Student: One loop glycine in this target accepts or donates backbone hydrogen bonds with side chains from every light-chain CDR of the starting antibody Fv. The target is ClpS, the ATP-dependent Clp protease adapter protein, from Hyellaceae.

Target: MGTSVIDKSSTSTVSKHAPRYKVLLHNDDVNPMEYVVQVLMQTIGGMTPPQAVNIMMETHNSGVGLVITCALEHAEFYAETLCNSGLTSTIEADD

Starting Fv: VH: EVQLVQSGAEVKKPGASVKVSCKASGYTADDPYSYWVRQAPGQGLEWIGEIIPIIGLINFNEKFKSRATLTVDTSTSTAYLELSSLRSEDTAVYYCAREDDTQYWGQGTLVTVSS VL: DIQMTQSPSSLSASVGDRVTITCKASQNIGNNLAWFQQKPGKAPKGLIRSASTLESGVPSRFSGSGSGTDFTLTISSLQPEDFATYYCQQYTLFLSTFGQGTKVEIK

The two are predicted to dock like this:
Amino acid sequence: MGTSVIDKSSTSTVSKHAPRYKVLLHNDDVNPMEYVVQVLMQTIGGMTPPQAVNIMMETHNSGVGLVITCALEHAEFYAETLCNSGLTSTIEADD
Amino acid sequence: EVQLVQSGAEVKKPGASVKVSCKASGYTADDPYSYWVRQAPGQGLEWIGEIIPIIGLINFNEKFKSRATLTVDTSTSTAYLELSSLRSEDTAVYYCAREDDTQYWGQGTLVTVSS
Amino acid sequence: DIQMTQSPSSLSASVGDRVTITCKASQNIGNNLAWFQQKPGKAPKGLIRSASTLESGVPSRFSGSGSGTDFTLTISSLQPEDFATYYCQQYTLFLSTFGQGTKVEIK
């Protein structure tokens, strides 16, 4: 997966439907589970504790967890905010 | 169908402790997030605290922090609230709640604290 | 501690009326707001989470709106089974609190 972001400067077209993007969280061994849950709830409005725990556990168990699928601008904001909080997050297109 | 079944009503004297149980029965979700709420007679809802055992998280309303204990026995799918140093103001119905994709509530346990 | 203040404390309305209940938080809680219904002698029942997301099985006459500090629960056409007390709850990290409740009486 890596930390790649879609290079908007190299694309020549905008989709006729606003494309959706997955916001992904990647496992790390540095941050305590409680902190990961806390940051997810702070970043994604309305997220409940069990929703955040499920994402954290998916990330821990599978190496990557799906945080949310949304429009590009929101996905970029969420991934940047998660990264600014010390977590590892990327986005990818949701075909 | 998932049900949360709580232990029966209790009558206690001031200064005593009470331990209320809350057992999940039927099909249960894997996520053991649970929290506790109480309601004094004729009053509103008061959040007591929450427990998420898998991440080691336990949080309390500051009002209860010194007197309340939350535990979960995962082998029996049973959550417990213990409240010590009871006062008459602790007379209330105590509810457990569990949440995953759906919210589940226990039937409530009346705890009466009287001399 | 985040305080939640509901208005009104009680109201009386007729079947078919639009009912509006408000909830104000003492500080910004984003949309971390839930609404509950409680009938006498019963456990509370979740109606709305995330300020505006209807819980499964909740009739579409219920809706929630607002963000930040000011939130509203609306019942578009009051039904006899909607006689109950309604509570808002904030669930911002680590400390949840309920509003004091709004009793809805059907005339």
């Amino acid at each position: 997966m890596g930390t790649s972001v879609i290079d908007k400067s190299s694309t020549s077209t905008v989709s006729k439907h606003a494309p959706r993007y997955k916001v992904l969280l990647h496992n790390d061994d540095v941050n305590p589970m409680e902190y990961v849950v806390q940051v997810l709830m702070q970043t994604i409005g309305g997220m409940t504790p069990p929703q955040a725990v499920n994402i954290m556990m998916e990330t821990h168990n599978s190496g990557v967890g799906l945080v949310i699928t949304c429009a590009l601008e929101h996905a970029e904001f969420y991934a940047e905010t998660l990264c600014n909080s010390g977590l590892t997050s990327t986005i990818e297109a949701d075909d | 169908e998932v049900q949360l079944v709580q232990s029966g009503a209790e009558v206690k004297k001031p200064g005593a402790s009470v331990k209320v149980s809350c057992k999940a029965s039927g099909y249960t979700a894997d996520d053991p997030y649970s929290y506790w709420v109480r309601q004094a007679p004729g009053q509103g809802l008061e959040w007591i605290g929450e427990i998420i055992p898998i991440i080691g998280l336990i949080n309390f309303n500051e009002k209860f922090k010194s007197r309340a204990t939350l535990t979960v026995d995962t082998s029996t799918s049973t959550a417990y609230l213990e409240l010590s140093s009871l006062r008459s103001e602790d007379t209330a119905v105590y509810y457990c709640a569990r949440e995953d994709d759906t919210q589940y509530w226990g039937q409530g346990t009346l705890v009466t604290v009287s001399s | 501690d985040i305080q939640m203040t509901q208005s009104p404390s009680s109201l009386s309305a007729s079947v078919g009326d639009r009912v509006t209940i408000t909830c104000k938080a003492s500080q910004n809680i984003g949309n971390n707001l839930a609404w509950f219904q409680q009938k006498p002698g019963k456990a509370p029942k979740g109606l709305i989470r995330s300020a505006s997301t209807l819980e499964s099985g909740v009739p579409s006459r219920f809706s929630g709106s607002g963000s930040g500090t000011d939130f509203t629960l609306t019942i578009s056409s009051l039904q006899p089974e909607d006689f109950a007390t309604y509570y808002c709850q904030q669930y911002t990290l680590f400390l949840s609190t309920f509003g004091q409740g709004t009793k809805v009486e059907i005339k």

What surrounds that glycine?

Tutor: I mark antibody residues HC or LC for heavy or light chain, leave target residues unmarked, and number each chain sequentially. The glycine is Gly46, bonded to LC Asn32, LC Ser50 and LC Tyr91. Nearby helices present Pro49 and Pro50 to HC Tyr33, methionines to CDR-H2, and Glu34, Gln38 and Met41 to CDR-L3. Every structure and outcome here comes from computational prediction, with nothing measured in an assay.

Student: Would you expect the first mutation, LC F94Y, to help the binder engage the target?

Tutor: Yes, it should help. The CDR-L3 phenylalanine rests against Glu34 and Gln38. Tyrosine gives up Gln38 but stays on Glu34 and hydrogen bonds to it, so its hydroxyl probably suits that acidic neighbour. This becomes the template, the best design so far, on which the next round builds.

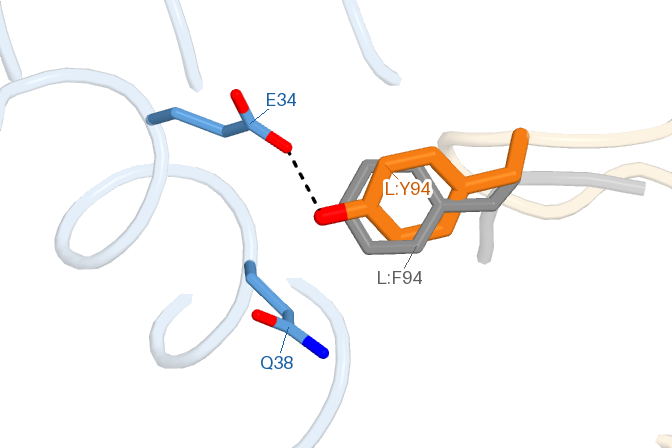
LC F94Y, with the old side chain gray, the new one orange, and target Glu34 and Gln38 blue. In every panel, a dashed line is a polar contact in that particular model; some don't hold up in repeat predictions, and the text doesn't count them.

Student: True or false: LC Y91D would cost some binding.

Tutor: True, a large loss is predicted. This CDR-L3 tyrosine bonds to the Gly46 backbone and lies against Gly46 and Thr48. With aspartate, no reliable pose emerges; it is probably too short to reach. The template stays.

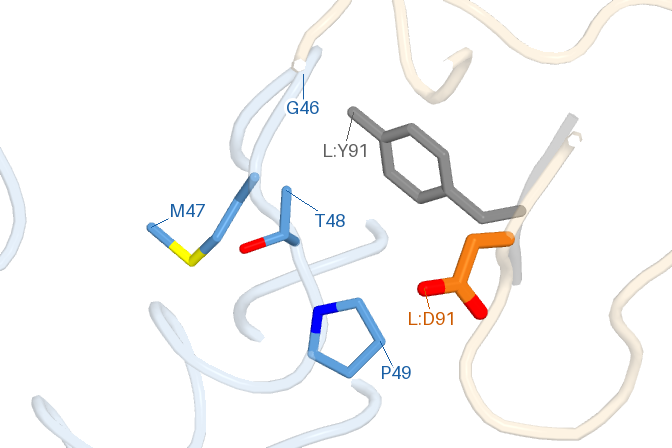
LC Y91D beside target Gly46, Met47, Thr48 and Pro49.

Student: Evaluate the effect of LC S50R on affinity.

Tutor: Predicted affinity drops sharply. The small CDR-L2 serine sits against Gly46 and bonds to its backbone. Arginine leaves the placement of the Fv uncertain, perhaps because it cannot fit so near the loop, and is discarded.

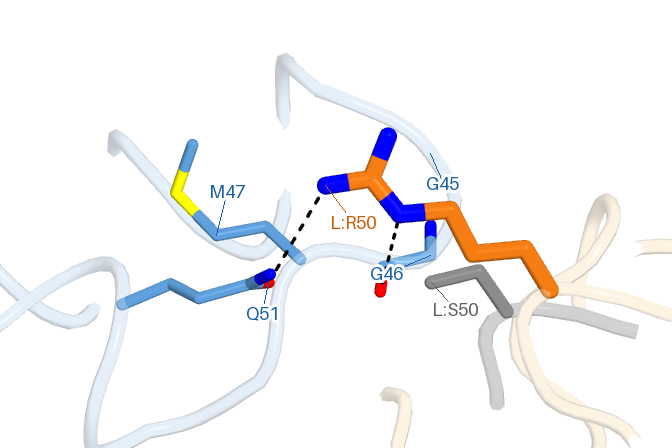
LC S50R beside target Gly45, Gly46, Met47 and Gln51.

Student: How does LC L93Q compare with the template?

Tutor: It falls far short in predicted affinity. The CDR-L3 leucine covers Val37, Gln38 and Met41, while glutamine yields no convincing complex. A polar amide likely suits this largely greasy patch poorly, and leucine stays.

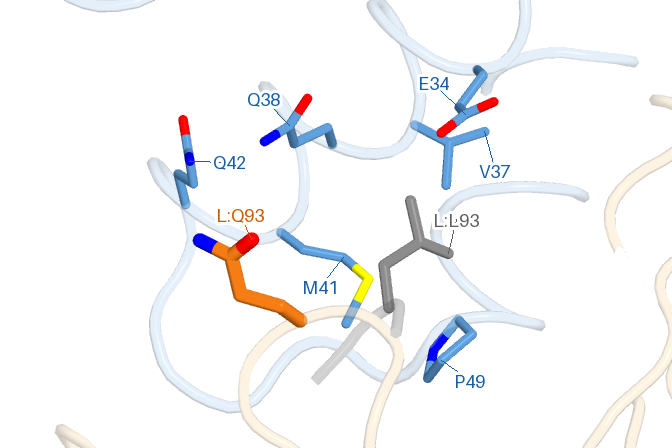
LC L93Q laid onto the template's pose, near target Val37, Gln38 and Met41.

Student: Would you expect LC Y91F to help engagement?

Tutor: No, it should hinder it greatly. Phenylalanine keeps the ring that meets Gly46 and Thr48, yet the Fv has no dependable pose. Only the hydroxyl is missing, which suggests that its bond to the Gly46 backbone matters. Tyrosine remains.

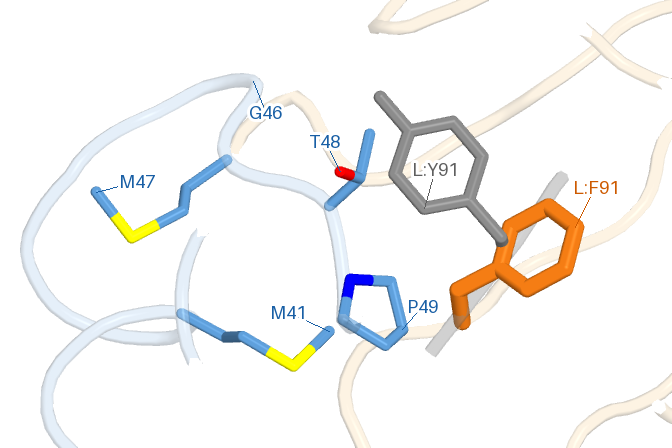
LC Y91F beside target Met41, Gly46 and Thr48.

Student: True or false: combining HC D100G, LC Y91W and LC L93I would cost binding.

Tutor: True, modelled binding falls, and the template stands. HC Asp100 in CDR-H3 only grazes Pro50 and Asn54, and glycine makes no lasting contact. LC Trp91 bonds to the backbone of Met47 instead of Gly46 and leans on Thr48 and Pro49. LC Ile93 loses Met41, while HC Glu99 picks up Thr48. No single mutation can be blamed.

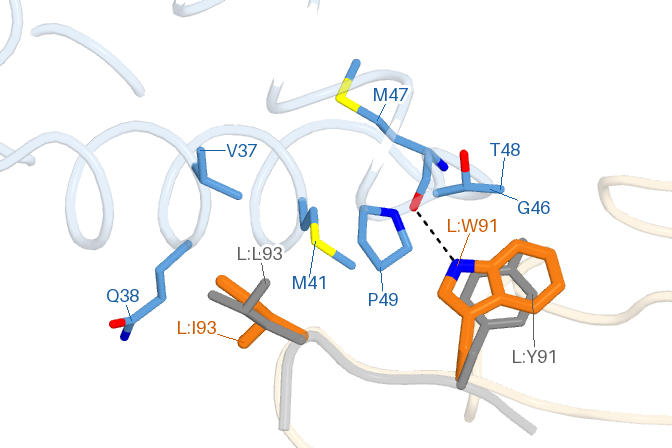
LC Y91W and LC L93I near target Val37, Met41, Gly46 and Met47.

Student: What does HC I55Y do to affinity?

Tutor: Computed affinity decreases steeply. The CDR-H2 isoleucine nestles against Met33 and Glu34. With tyrosine the docking is unresolved, possibly because the ring is too bulky there, so isoleucine is kept.

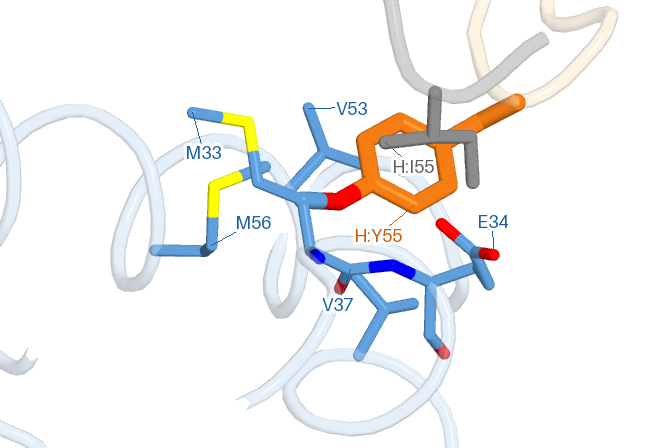
HC I55Y beside target Met33, Glu34, Val37 and Met56.

Student: How does HC E99Y measure up against the template?

Tutor: It is predicted to fall short and is dropped. The CDR-H3 glutamate rests on Pro50, which tyrosine hardly reaches. LC Tyr94 gains Gln38, but LC Tyr91 loses both its bond and its packing with Gly46. That indirect disturbance may be the cost.

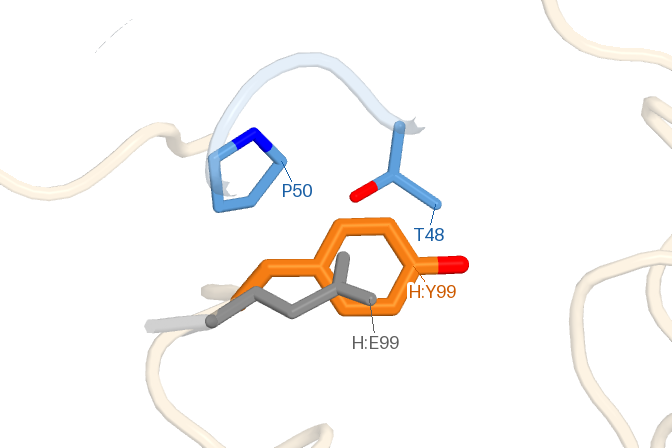
HC E99Y beside target Thr48 and Pro50.

Student: Should HC I54F help the binder engage?

Tutor: No, it should hinder engagement severely. This CDR-H2 isoleucine touches Met57, and phenylalanine gives no trustworthy pose. Both are hydrophobic, so size or shape is the likely problem. The template is unchanged.

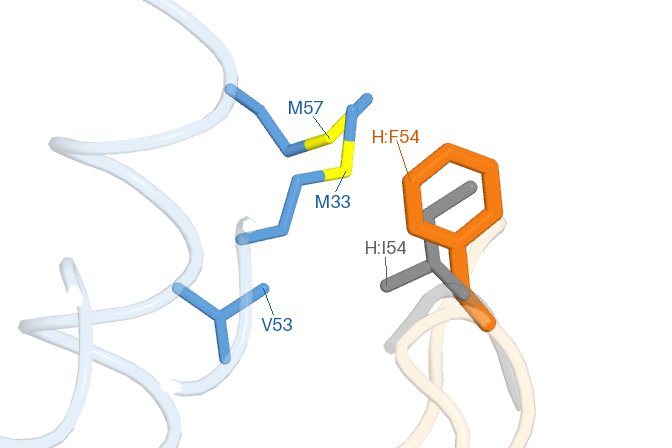
HC I54F beside target Met33, Val53 and Met57.

Student: True or false: LC N31Q would sacrifice some binding.

Tutor: False; it is predicted to gain binding. The CDR-L1 asparagine only skims Gly45 and Gly46. Glutamine settles against Gly45, probably thanks to its extra reach, and LC Tyr94 gains contact with Gln38. This is the new template.

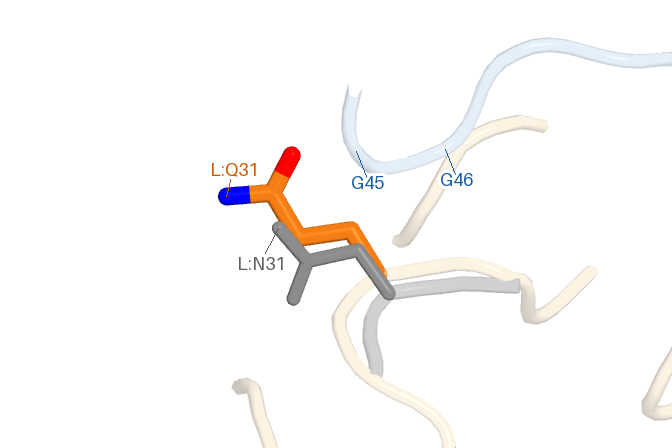
LC N31Q beside target Gly45 and Gly46.

Student: Evaluate HC I55R, HC D100F and LC L93I together.

Tutor: Expected affinity decreases greatly, so none is kept. In the template, HC Ile55 meets Met33, Glu34 and Val37, HC Asp100 brushes Pro50, and LC Leu93 covers Val37, Gln38 and Met41. The variant cannot be placed confidently, so contacts cannot identify the culprit.

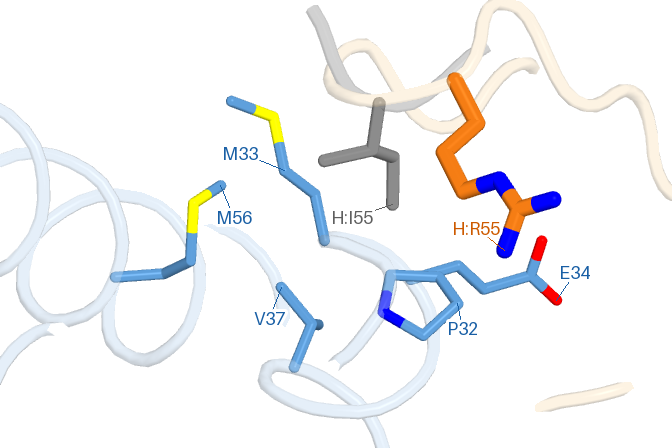
HC I55R laid onto the template's pose, near target Met33, Glu34 and Val37.

Student: Where does HC E99L stand relative to the template?

Tutor: Far below it in predicted affinity, so glutamate stays. Leucine retains the Pro50 contact and adds Thr48, so the contacts do not explain the loss. Since tyrosine also fares worse here, glutamate's charge or polarity may matter.

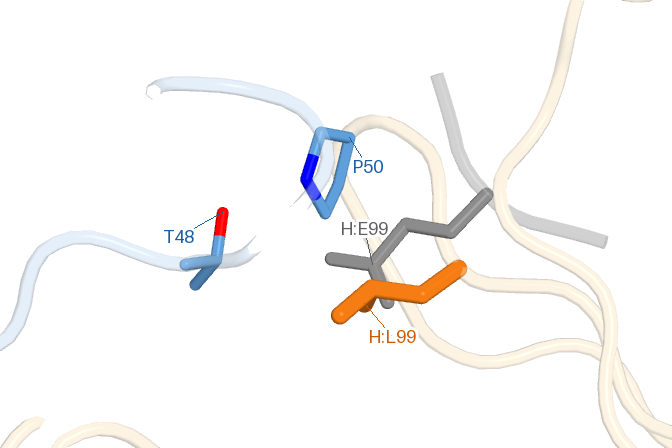
HC E99L beside target Thr48 and Pro50.

Student: Would you expect HC I55V, HC D100F and LC N32Q to help?

Tutor: No, together they should hinder engagement. HC Val55 keeps Met33 and Glu34 but loses Val37, which LC Leu93 also releases. HC Phe100, like aspartate, only brushes Pro50. In CDR-L1, LC Gln32 lies against Gly46 but switches its bonding to the Met41 and Met47 backbones. These effects cannot be separated, and the template holds.

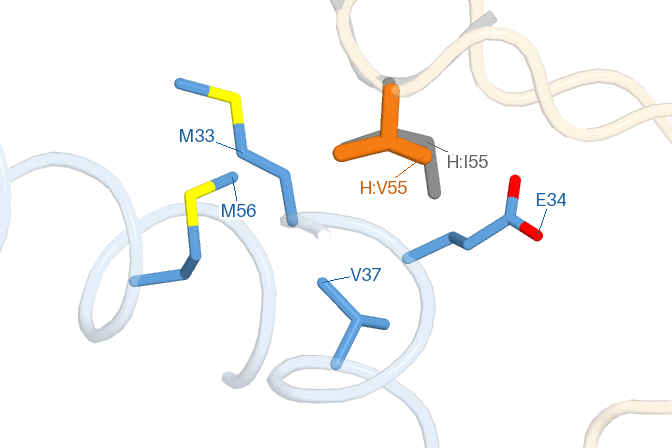
HC I55V beside target Met33, Glu34, Val37 and Met56.

Student: True or false: LC Q31L would cost binding.

Tutor: False; predicted binding is about the same. Leucine rests on Gly45 as glutamine does, suggesting that the amide is dispensable. Without a gain, the template keeps glutamine.

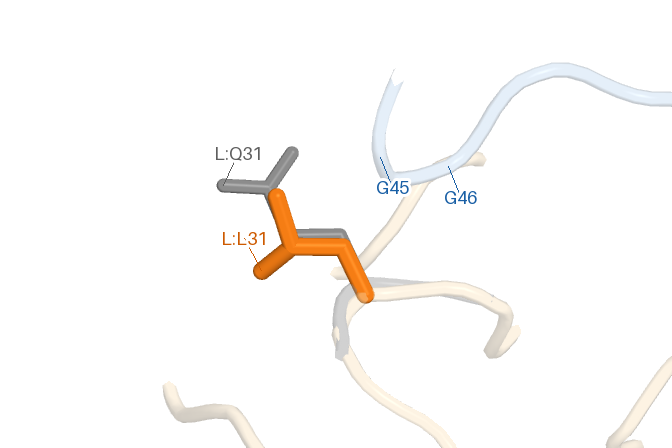
LC Q31L beside target Gly45 and Gly46.

Student: Assess the effect of HC Y33R, LC Q31H and LC Y91L on affinity.

Tutor: Modelled affinity plunges, and the set is rejected. The original residues contact Pro49 and Pro50, Gly45, and Gly46 and Thr48, respectively; the variant finds no settled pose. Losing LC Tyr91 could suffice, given earlier rounds, but this one does not isolate it.

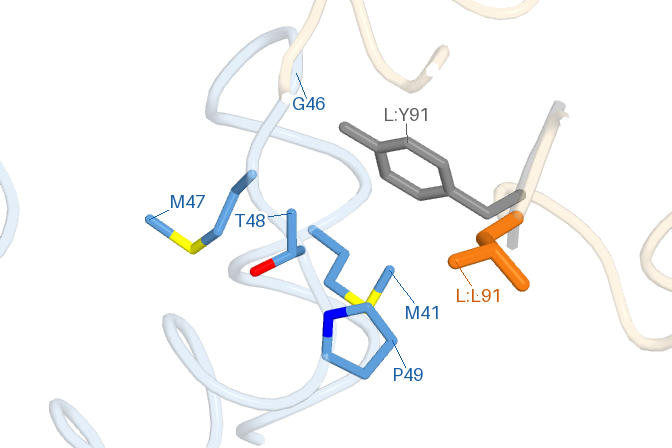
LC Y91L laid onto the template's pose, near target Gly46, Thr48 and Pro49.

Student: How does HC Y33F compare with the template?

Tutor: It matches closely in predicted affinity. Either CDR-H1 ring lies on Pro49 and Pro50, so this hydroxyl seems unnecessary. LC Tyr94 loses a hydrogen bond and packing with Gln38 at no evident cost. The template keeps tyrosine.

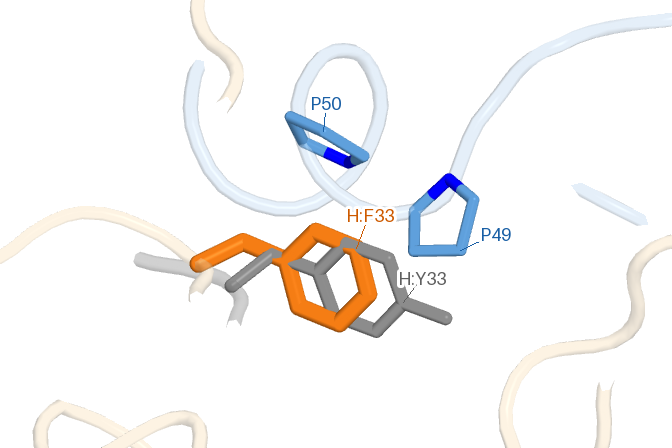
HC Y33F beside target Pro49 and Pro50.

Student: Would you expect HC A29P, HC P32I and LC Q31L to help engagement?

Tutor: Yes, they should help, and all are carried forward. In CDR-H1, HC Pro32 scarcely reaches Val53, whereas isoleucine presses on both Pro50 and Val53. HC position 29 has no stable contact either way, and LC Leu31 keeps Gly45. Since LC Q31L alone is neutral, the new hydrophobic packing is a plausible cause, though neither HC mutation is tested separately.

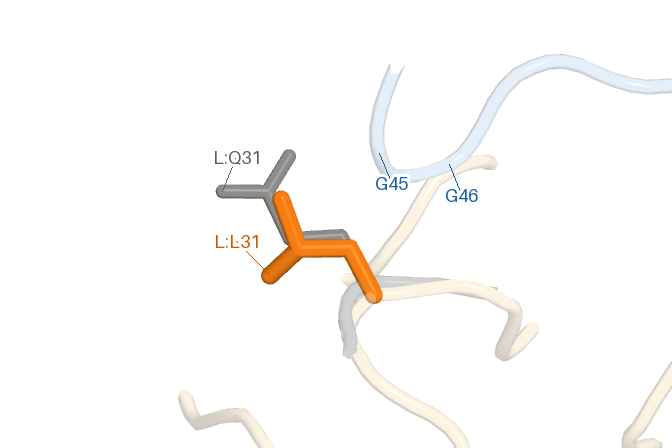
LC Q31L near target Gly45 and Gly46.

Student: Which design is best overall?

Tutor: That last template, with a confidently modelled interface and predicted binding far better than the start. It differs by HC A29P, HC P32I, LC N31L and LC F94Y.

Final Fv: VH: EVQLVQSGAEVKKPGASVKVSCKASGYTPDDIYSYWVRQAPGQGLEWIGEIIPIIGLINFNEKFKSRATLTVDTSTSTAYLELSSLRSEDTAVYYCAREDDTQYWGQGTLVTVSS VL: DIQMTQSPSSLSASVGDRVTITCKASQNIGLNLAWFQQKPGKAPKGLIRSASTLESGVPSRFSGSGSGTDFTLTISSLQPEDFATYYCQQYTLYLSTFGQGTKVEIK

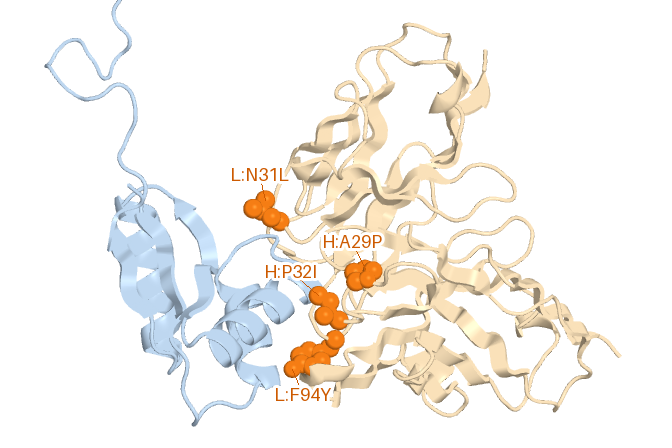
The final complex, with the target pale blue, the binder pale orange, and side chains that differ from the start as orange spheres.

Student: What does this target want from a binder?

Tutor: The predictions favor hydrogen bonds to the Gly46 backbone from LC Tyr91, a small LC Ser50 and LC Asn32, with glutamine or leucine at LC 31 against Gly45. On the helices, they favor LC Tyr94 bonding to Glu34, an aromatic ring at HC 33 over Pro49 and Pro50, and HC Glu99 beside Pro50. Branched aliphatic side chains suit the greasy patches: LC Leu93 on Val37 and Met41, HC Ile54 on Met57, HC Ile55 on Met33, and probably HC Ile32 on Pro50 and Val53.

They disfavor removing the LC Tyr91 hydroxyl, arginine at LC 50, glutamine at LC 93, aromatic rings at HC 54 or 55, and leucine or tyrosine at HC 99.